The target is YgiN, a quinol monooxygenase from Gammaproteobacteria. Its site is a largely helical surface, bordered by strand and loop, where acidic side chains mix with small and hydrophobic ones. The binder is an antibody Fv, with residues numbered sequentially along each chain.

Target sequence: MIYLVATIKTKPGCRDKVLSELLRVQPTVKKEEGCLQYEPLVDEVKLVPRQADYREDVVTVVEQWASVAHLEAHFATAHMQEYGQVVEPWVADVSLQLLRENID

Starting design: VH: QVQLVESGPALVKPTQTLTLTCSFSGFSLDTSGVGVSWIRQPPGKALEWLALIYDEDNKFYSSSLKTRLTISKDTSKSQVVLTMTNMDPVDTATYYCARTEYKDFGYLSFIDLWGRGTLVTVSS VL: QPVLTQPPSASGTPGQRVTISCSGSSSYIRRAIISWYQQVPGTAPKLLIYGNNLRASGVPDRFSGSKSATSASLAISGLQSEDEADYYCAANRILSEDPVVFGGGTKLTVL

A model of the two together, with the target as the first chain:
Amino acid sequence: MIYLVATIKTKPGCRDKVLSELLRVQPTVKKEEGCLQYEPLVDEVKLVPRQADYREDVVTVVEQWASVAHLEAHFATAHMQEYGQVVEPWVADVSLQLLRENID
Amino acid sequence: QVQLVESGPALVKPTQTLTLTCSFSGFSLDTSGVGVSWIRQPPGKALEWLALIYDEDNKFYSSSLKTRLTISKDTSKSQVVLTMTNMDPVDTATYYCARTEYKDFGYLSFIDLWGRGTLVTVSS
Amino acid sequence: QPVLTQPPSASGTPGQRVTISCSGSSSYIRRAIISWYQQVPGTAPKLLIYGNNLRASGVPDRFSGSKSATSASLAISGLQSEDEADYYCAANRILSEDPVVFGGGTKLTVL
Repeated sequence: MIYLVATIKTKPGCRDKVLSELLRVQPTVKKEEGCLQYEPLVDEVKLVPRQADYREDVVTVVEQWASVAHLEAHFATAHMQEYGQVVEPWVADVSLQLLRENID
Repeated sequence: QVQLVESGPALVKPTQTLTLTCSFSGFSLDTSGVGVSWIRQPPGKALEWLALIYDEDNKFYSSSLKTRLTISKDTSKSQVVLTMTNMDPVDTATYYCARTEYKDFGYLSFIDLWGRGTLVTVSS
Repeated sequence: QPVLTQPPSASGTPGQRVTISCSGSSSYIRRAIISWYQQVPGTAPKLLIYGNNLRASGVPDRFSGSKSATSASLAISGLQSEDEADYYCAANRILSEDPVVFGGGTKLTVL
């Protein structure tokens, strides 16, 4: 079981373009072997006192995969390669946080 | 104009250490997503990947050769250096340095531009 | 046992279509992004295809790449005498100890 939080910083004014492309591929990604969660998200307006500041040009993708091997195969799919080509001019930076349950 | 040039050619005796310098121009290793690979090709044989450097925290070595290889960069000189220890006649090959790119998203990596290659001969 | 297998040779006549395969285990190929290189004898390799099916700048559209569950393929349509060369596939895997692995190469002869 592996979790991925992808933080996509877009160029100014490009957030909705990148979000739209992620939502377009989301159904295909959810059908991939080992995909348990794939949610493109944006920041919510402040609702709770300790909530971090709103990030206007950020799309966050919350993902859960059955294994690292399934995540690696996801990166190599044709639809993710095509997505990357389409969004490249709109993306400023990508940060990945790979997480696991602390079991031992 | 983008180009990479390997040092050499070189004649090395068995057990000696090979040091190859890749001098490049027209791009910077300070650019995100840009690295340099080393690849070799024995005469009449297939290409073999050796090492890749993006930066000091992102170095990769062929698992079969990793105990013999060291890769480093000097960004101020636009150079990458490969060191290979304990050379043997089977290591005789043309050695290439090559630019490696990965696209923004971090999922797509490939070697896109090759140097001309340099012959390294290992003989007693 | 090589990770990637290519036929050692291929041939065709001018104007024909030739396909060069690059195969491996399903688990390996599914995790890999495939590139293709052309090497004219005596010269350095040249990138043809990256990202499984994307042509490098300046590469004619008669060169195309594809990938299936157990293999990748390079297709050359409208074969020309200058296409006579060695062709290598390479697997790029970002989560591997060996992030770049070459196939054994295919010598293409144009008859």

All structures and binding changes here are computed predictions, unconfirmed by measurement.

## Round 1: light Ile94

The first mutation puts leucine in place of light Ile94, a CDR-L3 residue resting on target Phe75. With leucine in place, predicted binding is about the same as for the starting design, which remains the current lead. Leucine makes no steady contact, suggesting that this packing contributes little.

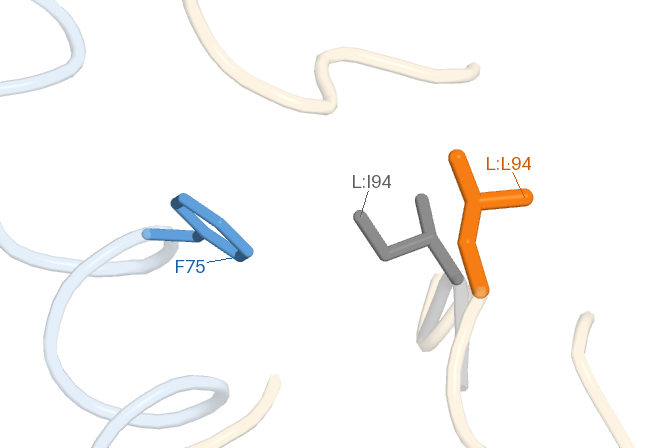
Leucine in place of light Ile94 beside Phe75, with the old side chain gray, the new one orange and target residues blue. The close-ups each come from a single predicted structure, whose polar contacts are dashed; only those that persist from model to model count as bonds in the text.

## Round 2: heavy Gly106

Phenylalanine goes in place of heavy Gly106, which has no stable contact from CDR-H3. Predicted affinity improves, and this design becomes the current lead.

The ring packs against target Gly84, Val87, Glu88 and Val91, while its backbone hydrogen-bonds to Gln81. The pose shifts: heavy Phe105 reaches target Asp93, light Asn52 and Asn53 gain hydrogen bonds, and light Ile94 leaves target Phe75. Lacking a side chain, Gly84 probably leaves room for the ring to cover the hydrophobic valines.

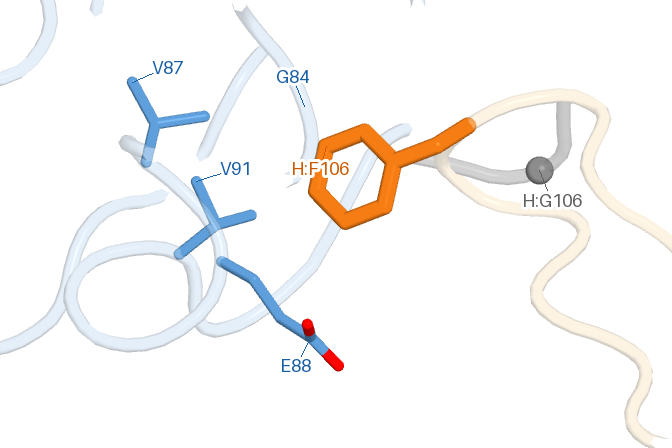
Phenylalanine in place of heavy Gly106, with target Gly84, Val87, Glu88 and Val91.

## Round 3: light Arg31

Tryptophan is tried in place of light Arg31, which lies along target Ala69, Glu72 and Ala73 from CDR-L1. It would seem that this leaves predicted affinity far lower, and the mutation is dropped. The complex cannot be modelled with confidence, so any explanation is tentative, but a broad, rigid ring may fit poorly against this helix.

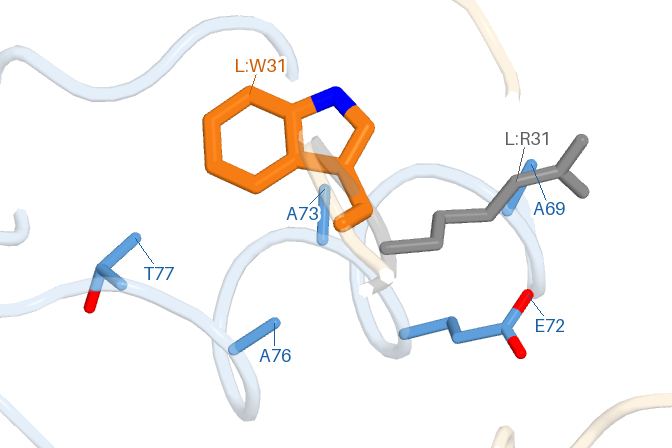
Tryptophan in place of light Arg31, with target Ala69, Glu72 and Ala73.

## Round 4: light Arg93

Lysine goes in place of light Arg93, which forms a salt bridge from CDR-L3 to target Glu72. With lysine, modelled binding is weaker than for the current lead, so arginine stays. The bridge survives, suggesting that charge alone is insufficient: arginine's flat guanidinium group may hold the carboxylate better.

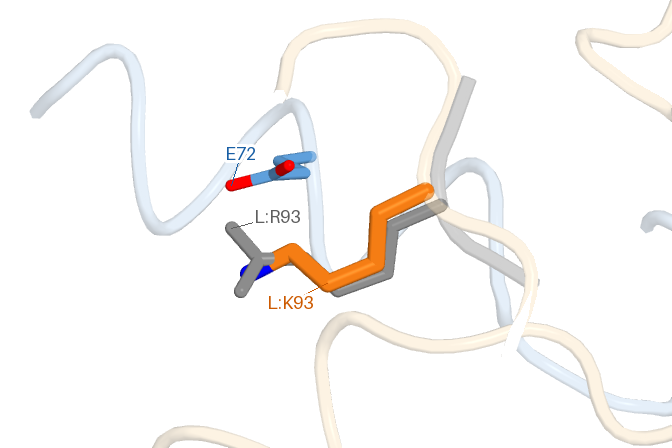
Lysine in place of light Arg93, with target Glu72.

## Round 5: light Gly51

This round puts serine in place of light Gly51, a CDR-L2 residue that only grazes target Gln81. Predicted affinity falls far below that of the current lead, and serine is discarded.

Serine hydrogen-bonds to Gln81, but the pose moves. Heavy Phe106 gains target Met80 while losing Val87 and its backbone bond to Gln81, and heavy Phe105 leaves target Asp93. The new bond apparently costs more than it brings.

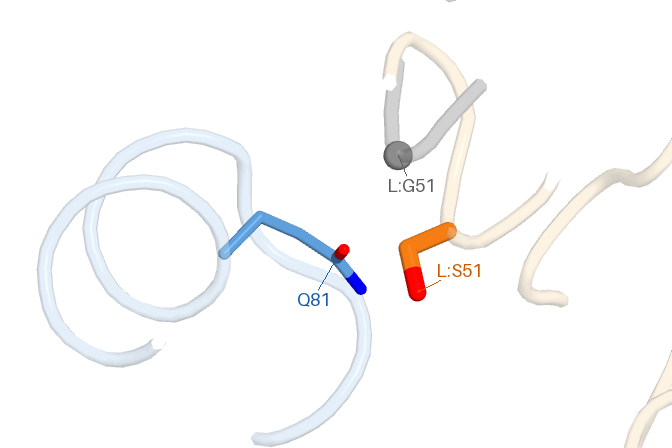
Serine in place of light Gly51, with target Gln81.

## Round 6: light Gly51

Tyrosine is tried in place of the same glycine beside target Gln81. Affinity is predicted to be lower, so glycine remains.

Tyrosine scarcely meets Gln81, and the pose shifts. Heavy Phe106 gains target Phe75, Met80 and Tyr83 but loses its backbone bond, heavy Phe105 leaves target Asp93, and heavy Lys103 loses its salt bridge to target Glu88. Since serine fares worse still, bulk alone is no explanation; the loop may need glycine's backbone freedom.

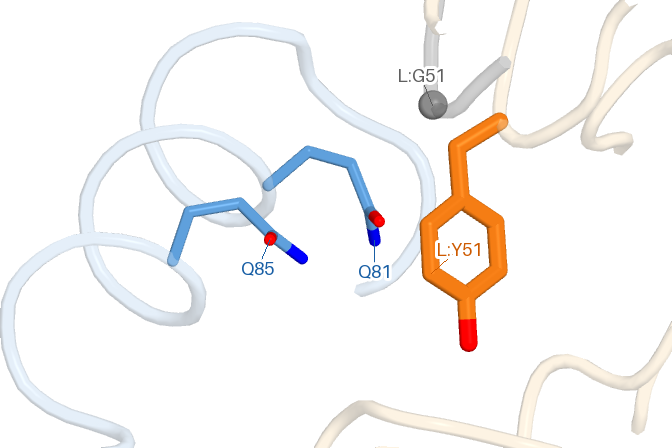
Tyrosine in place of light Gly51, with target Gln81 and Gln85.

## Round 7: heavy Asp104

Lysine goes in place of heavy Asp104, a CDR-H3 residue with no lasting target contact. With lysine, computed binding is stronger, making this the current lead. Lysine has no steady partner either, so contacts do not explain the gain. Reversing the charge may suit a loop that faces the target's acidic Glu88 and Asp93.

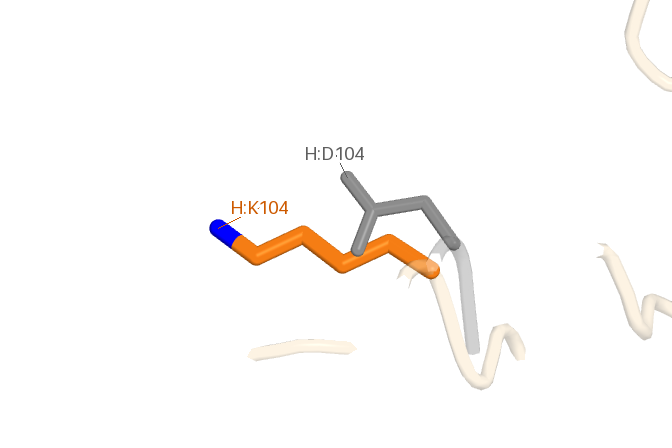
Lysine in place of heavy Asp104, with no target residue near enough to draw.

## Round 8: heavy Phe106

Leucine is tried in place of heavy Phe106, which covers target Gly84, Val87, Glu88 and Val91. Predicted affinity diminishes, and phenylalanine is kept. Leucine retains the backbone bond to target Gln81 but packs only on Gly84, and heavy Phe105 trades target Asp93 for Gly84. The smaller side chain probably cannot span the patch.

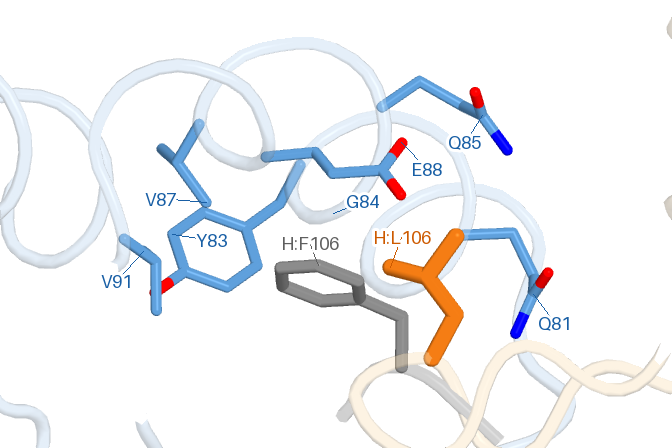
Leucine in place of heavy Phe106, with target Gln81, Gly84, Val87, Glu88 and Val91.

## Round 9: light Leu95

Proline goes in place of light Leu95, which leans on target Glu72 from CDR-L3. This appears to lower predicted affinity and is not carried forward. Proline makes no stable contact; the lost packing, and perhaps a more constrained loop, could account for the decline.

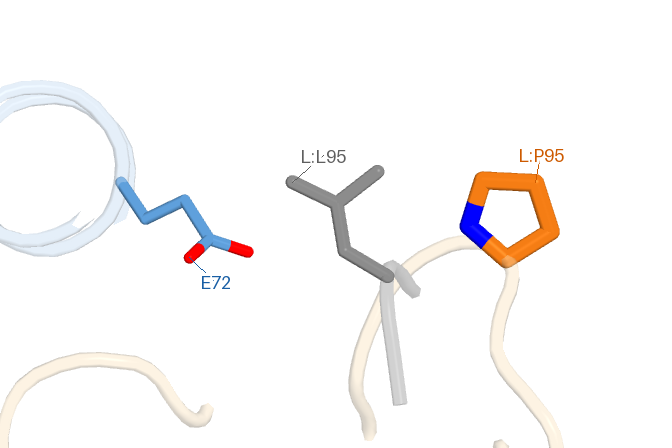
Proline in place of light Leu95, with target Glu72.

## Round 10: light Arg31

Asparagine is tried in place of light Arg31, which packs along target Ala69, Glu72 and Ala73 and, in the current lead, also forms a salt bridge with Glu72. With asparagine, predicted binding is weaker, so arginine stays.

Asparagine hydrogen-bonds to Glu72 and the Ala73 backbone, and light Arg30 gains contact with Ala73. However, the salt bridge and the Ala69 contact are gone, and the side chain may simply be too short.

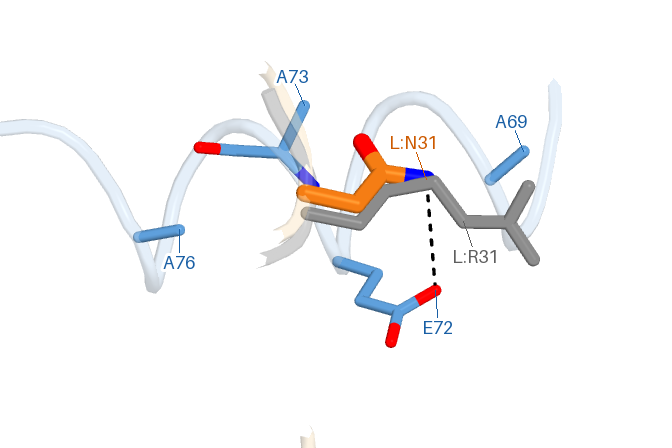
Asparagine in place of light Arg31, with target Ala69, Glu72 and Ala73.

## Round 11: light Arg31

Glutamate goes in place of the same arginine on target Ala69, Glu72 and Ala73. Predicted affinity is retained, and the current lead is unchanged.

Glutamate loses the salt bridge but packs on all three residues, hinting that a long, slim side chain matters more than charge. The pose also shifts, which may compensate: heavy Lys104 pairs with target Asp93, and heavy Phe105 picks up target Val91 as heavy Phe106 leaves both valines.

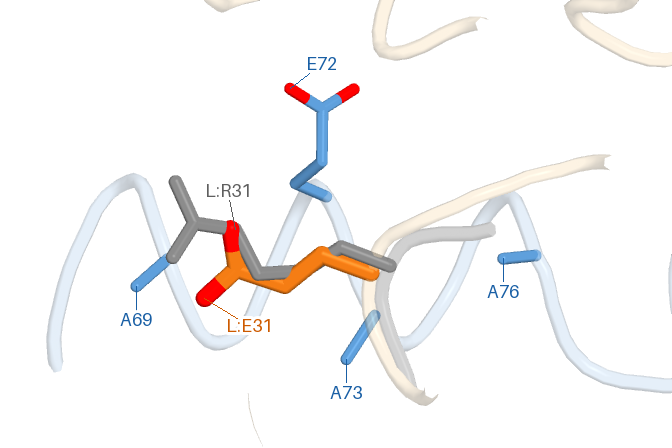
Glutamate in place of light Arg31, with target Ala69, Glu72 and Ala73.

## Round 12: heavy Phe106

Tyrosine is tried in place of heavy Phe106, on the target patch from Gly84 to Val91. The modelled affinity comes out lower, and the mutation is set aside. Tyrosine hydrogen-bonds to target Glu88 and touches Gln85 but, like leucine, loses Val87 and Val91. Its hydroxyl may draw the ring away from the hydrophobic surface.

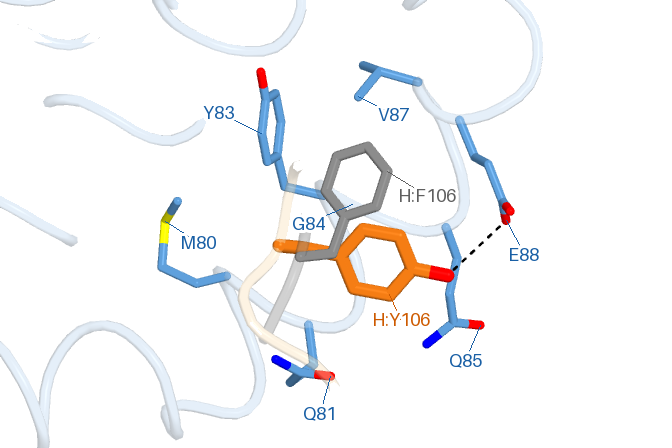
Tyrosine in place of heavy Phe106, with target Gly84, Gln85, Val87 and Glu88.

## Round 13: heavy Tyr107

Phenylalanine goes in place of heavy Tyr107, which packs on target Phe75 from CDR-H3. With phenylalanine, expected binding is about the same, and the current lead keeps tyrosine. The ring still meets Phe75 and adds target Leu96, so the hydroxyl seems dispensable.

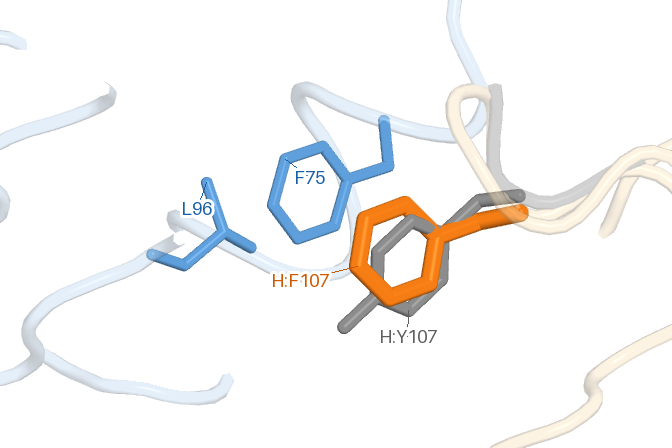
Phenylalanine in place of heavy Tyr107, with target Phe75 and Leu96.

## Round 14: light Ile33

Valine is tried in place of light Ile33, which sits against target Ala76 and Gln81 from CDR-L1. Predicted affinity improves, and this becomes the current lead. Valine touches the same residues, so the contacts leave the gain unexplained; one carbon fewer may ease a tight fit.

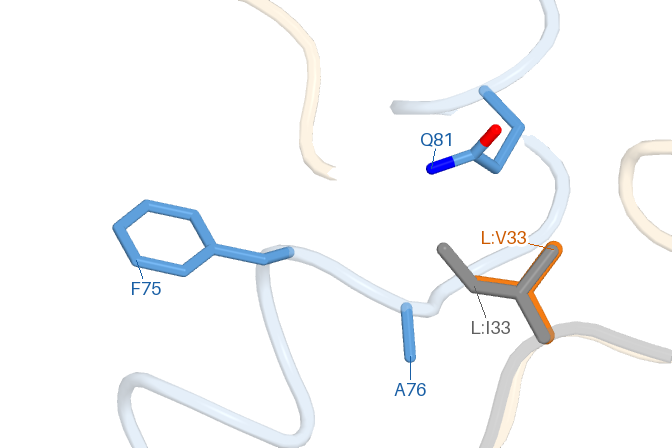
Valine in place of light Ile33, with target Phe75, Ala76 and Gln81.

## Round 15: light Ile94

Leucine goes in place of light Ile94 again, now that isoleucine has no steady target contact. It would seem to leave predicted affinity where it was, and is not adopted. Leucine finds no partner either, consistent with a peripheral position.

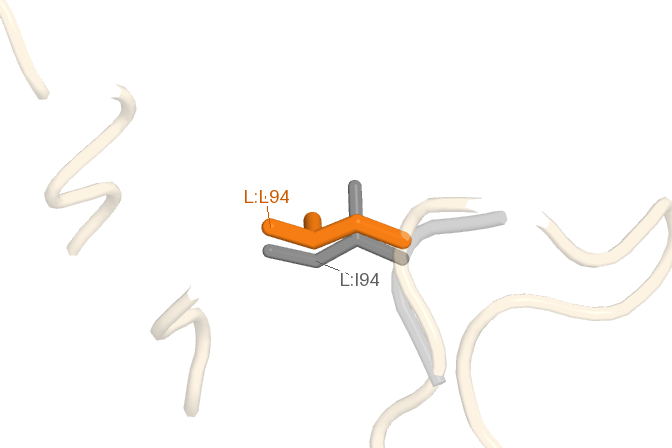
Leucine in place of light Ile94, with no target residue near enough to draw.

## Round 16: heavy Phe105

Serine is tried in place of heavy Phe105, which lies on target Asp93 and Val94 in a strand. With serine, predicted binding is weaker, so phenylalanine stays.

Serine touches target Gly84 and Glu88 instead, hydrogen-bonding to the latter. The pose shifts, and despite new contacts nearby, heavy Phe106 loses target Val87 and Val91. The ring at 105 probably helps keep its neighbor seated.

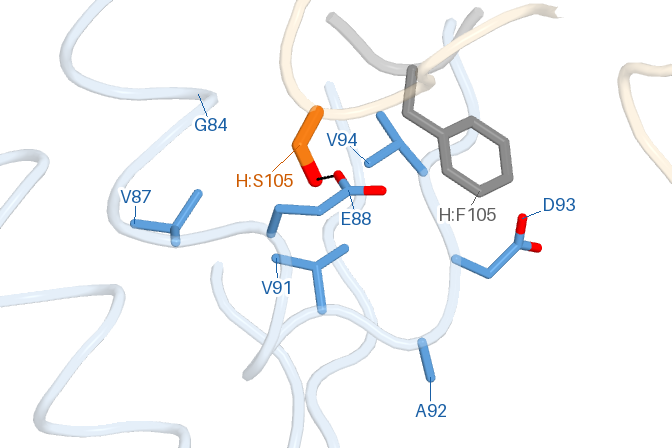
Serine in place of heavy Phe105, with target Gly84, Glu88, Asp93 and Val94.

## What the target wants

The best design has phenylalanine in place of heavy Gly106, lysine in place of heavy Asp104 and valine in place of light Ile33. Its interface is confidently modelled, and it is predicted to bind far better than the start.

Final design: VH: QVQLVESGPALVKPTQTLTLTCSFSGFSLDTSGVGVSWIRQPPGKALEWLALIYDEDNKFYSSSLKTRLTISKDTSKSQVVLTMTNMDPVDTATYYCARTEYKKFFYLSFIDLWGRGTLVTVSS VL: QPVLTQPPSASGTPGQRVTISCSGSSSYIRRAVISWYQQVPGTAPKLLIYGNNLRASGVPDRFSGSKSATSASLAISGLQSEDEADYYCAANRILSEDPVVFGGGTKLTVL

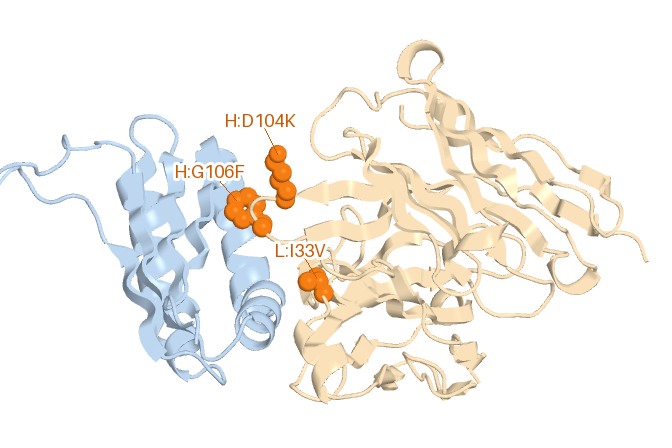
The final complex, with the target pale blue, the binder pale orange and the side chains changed from the start as orange spheres.

The predictions favor an aromatic CDR-H3: heavy Phe105 on the target strand, heavy Phe106 across target Gly84, Val87 and Val91, and tyrosine or phenylalanine at heavy 107 against target Phe75. They prefer lysine to aspartate at heavy 104. In the light chain they favor valine at 33, glycine at 51, a long, slim side chain at 31, and Arg93 and Leu95 against target Glu72. Untested salt bridges from heavy Lys103 to target Glu88 and light Arg30 to target Glu33 flank the interface.

The predictions argue against tryptophan at light 31, serine or tyrosine at light 51, proline at light 95, and giving up packing for a hydrogen bond, especially when heavy 106 loses the target's two valines.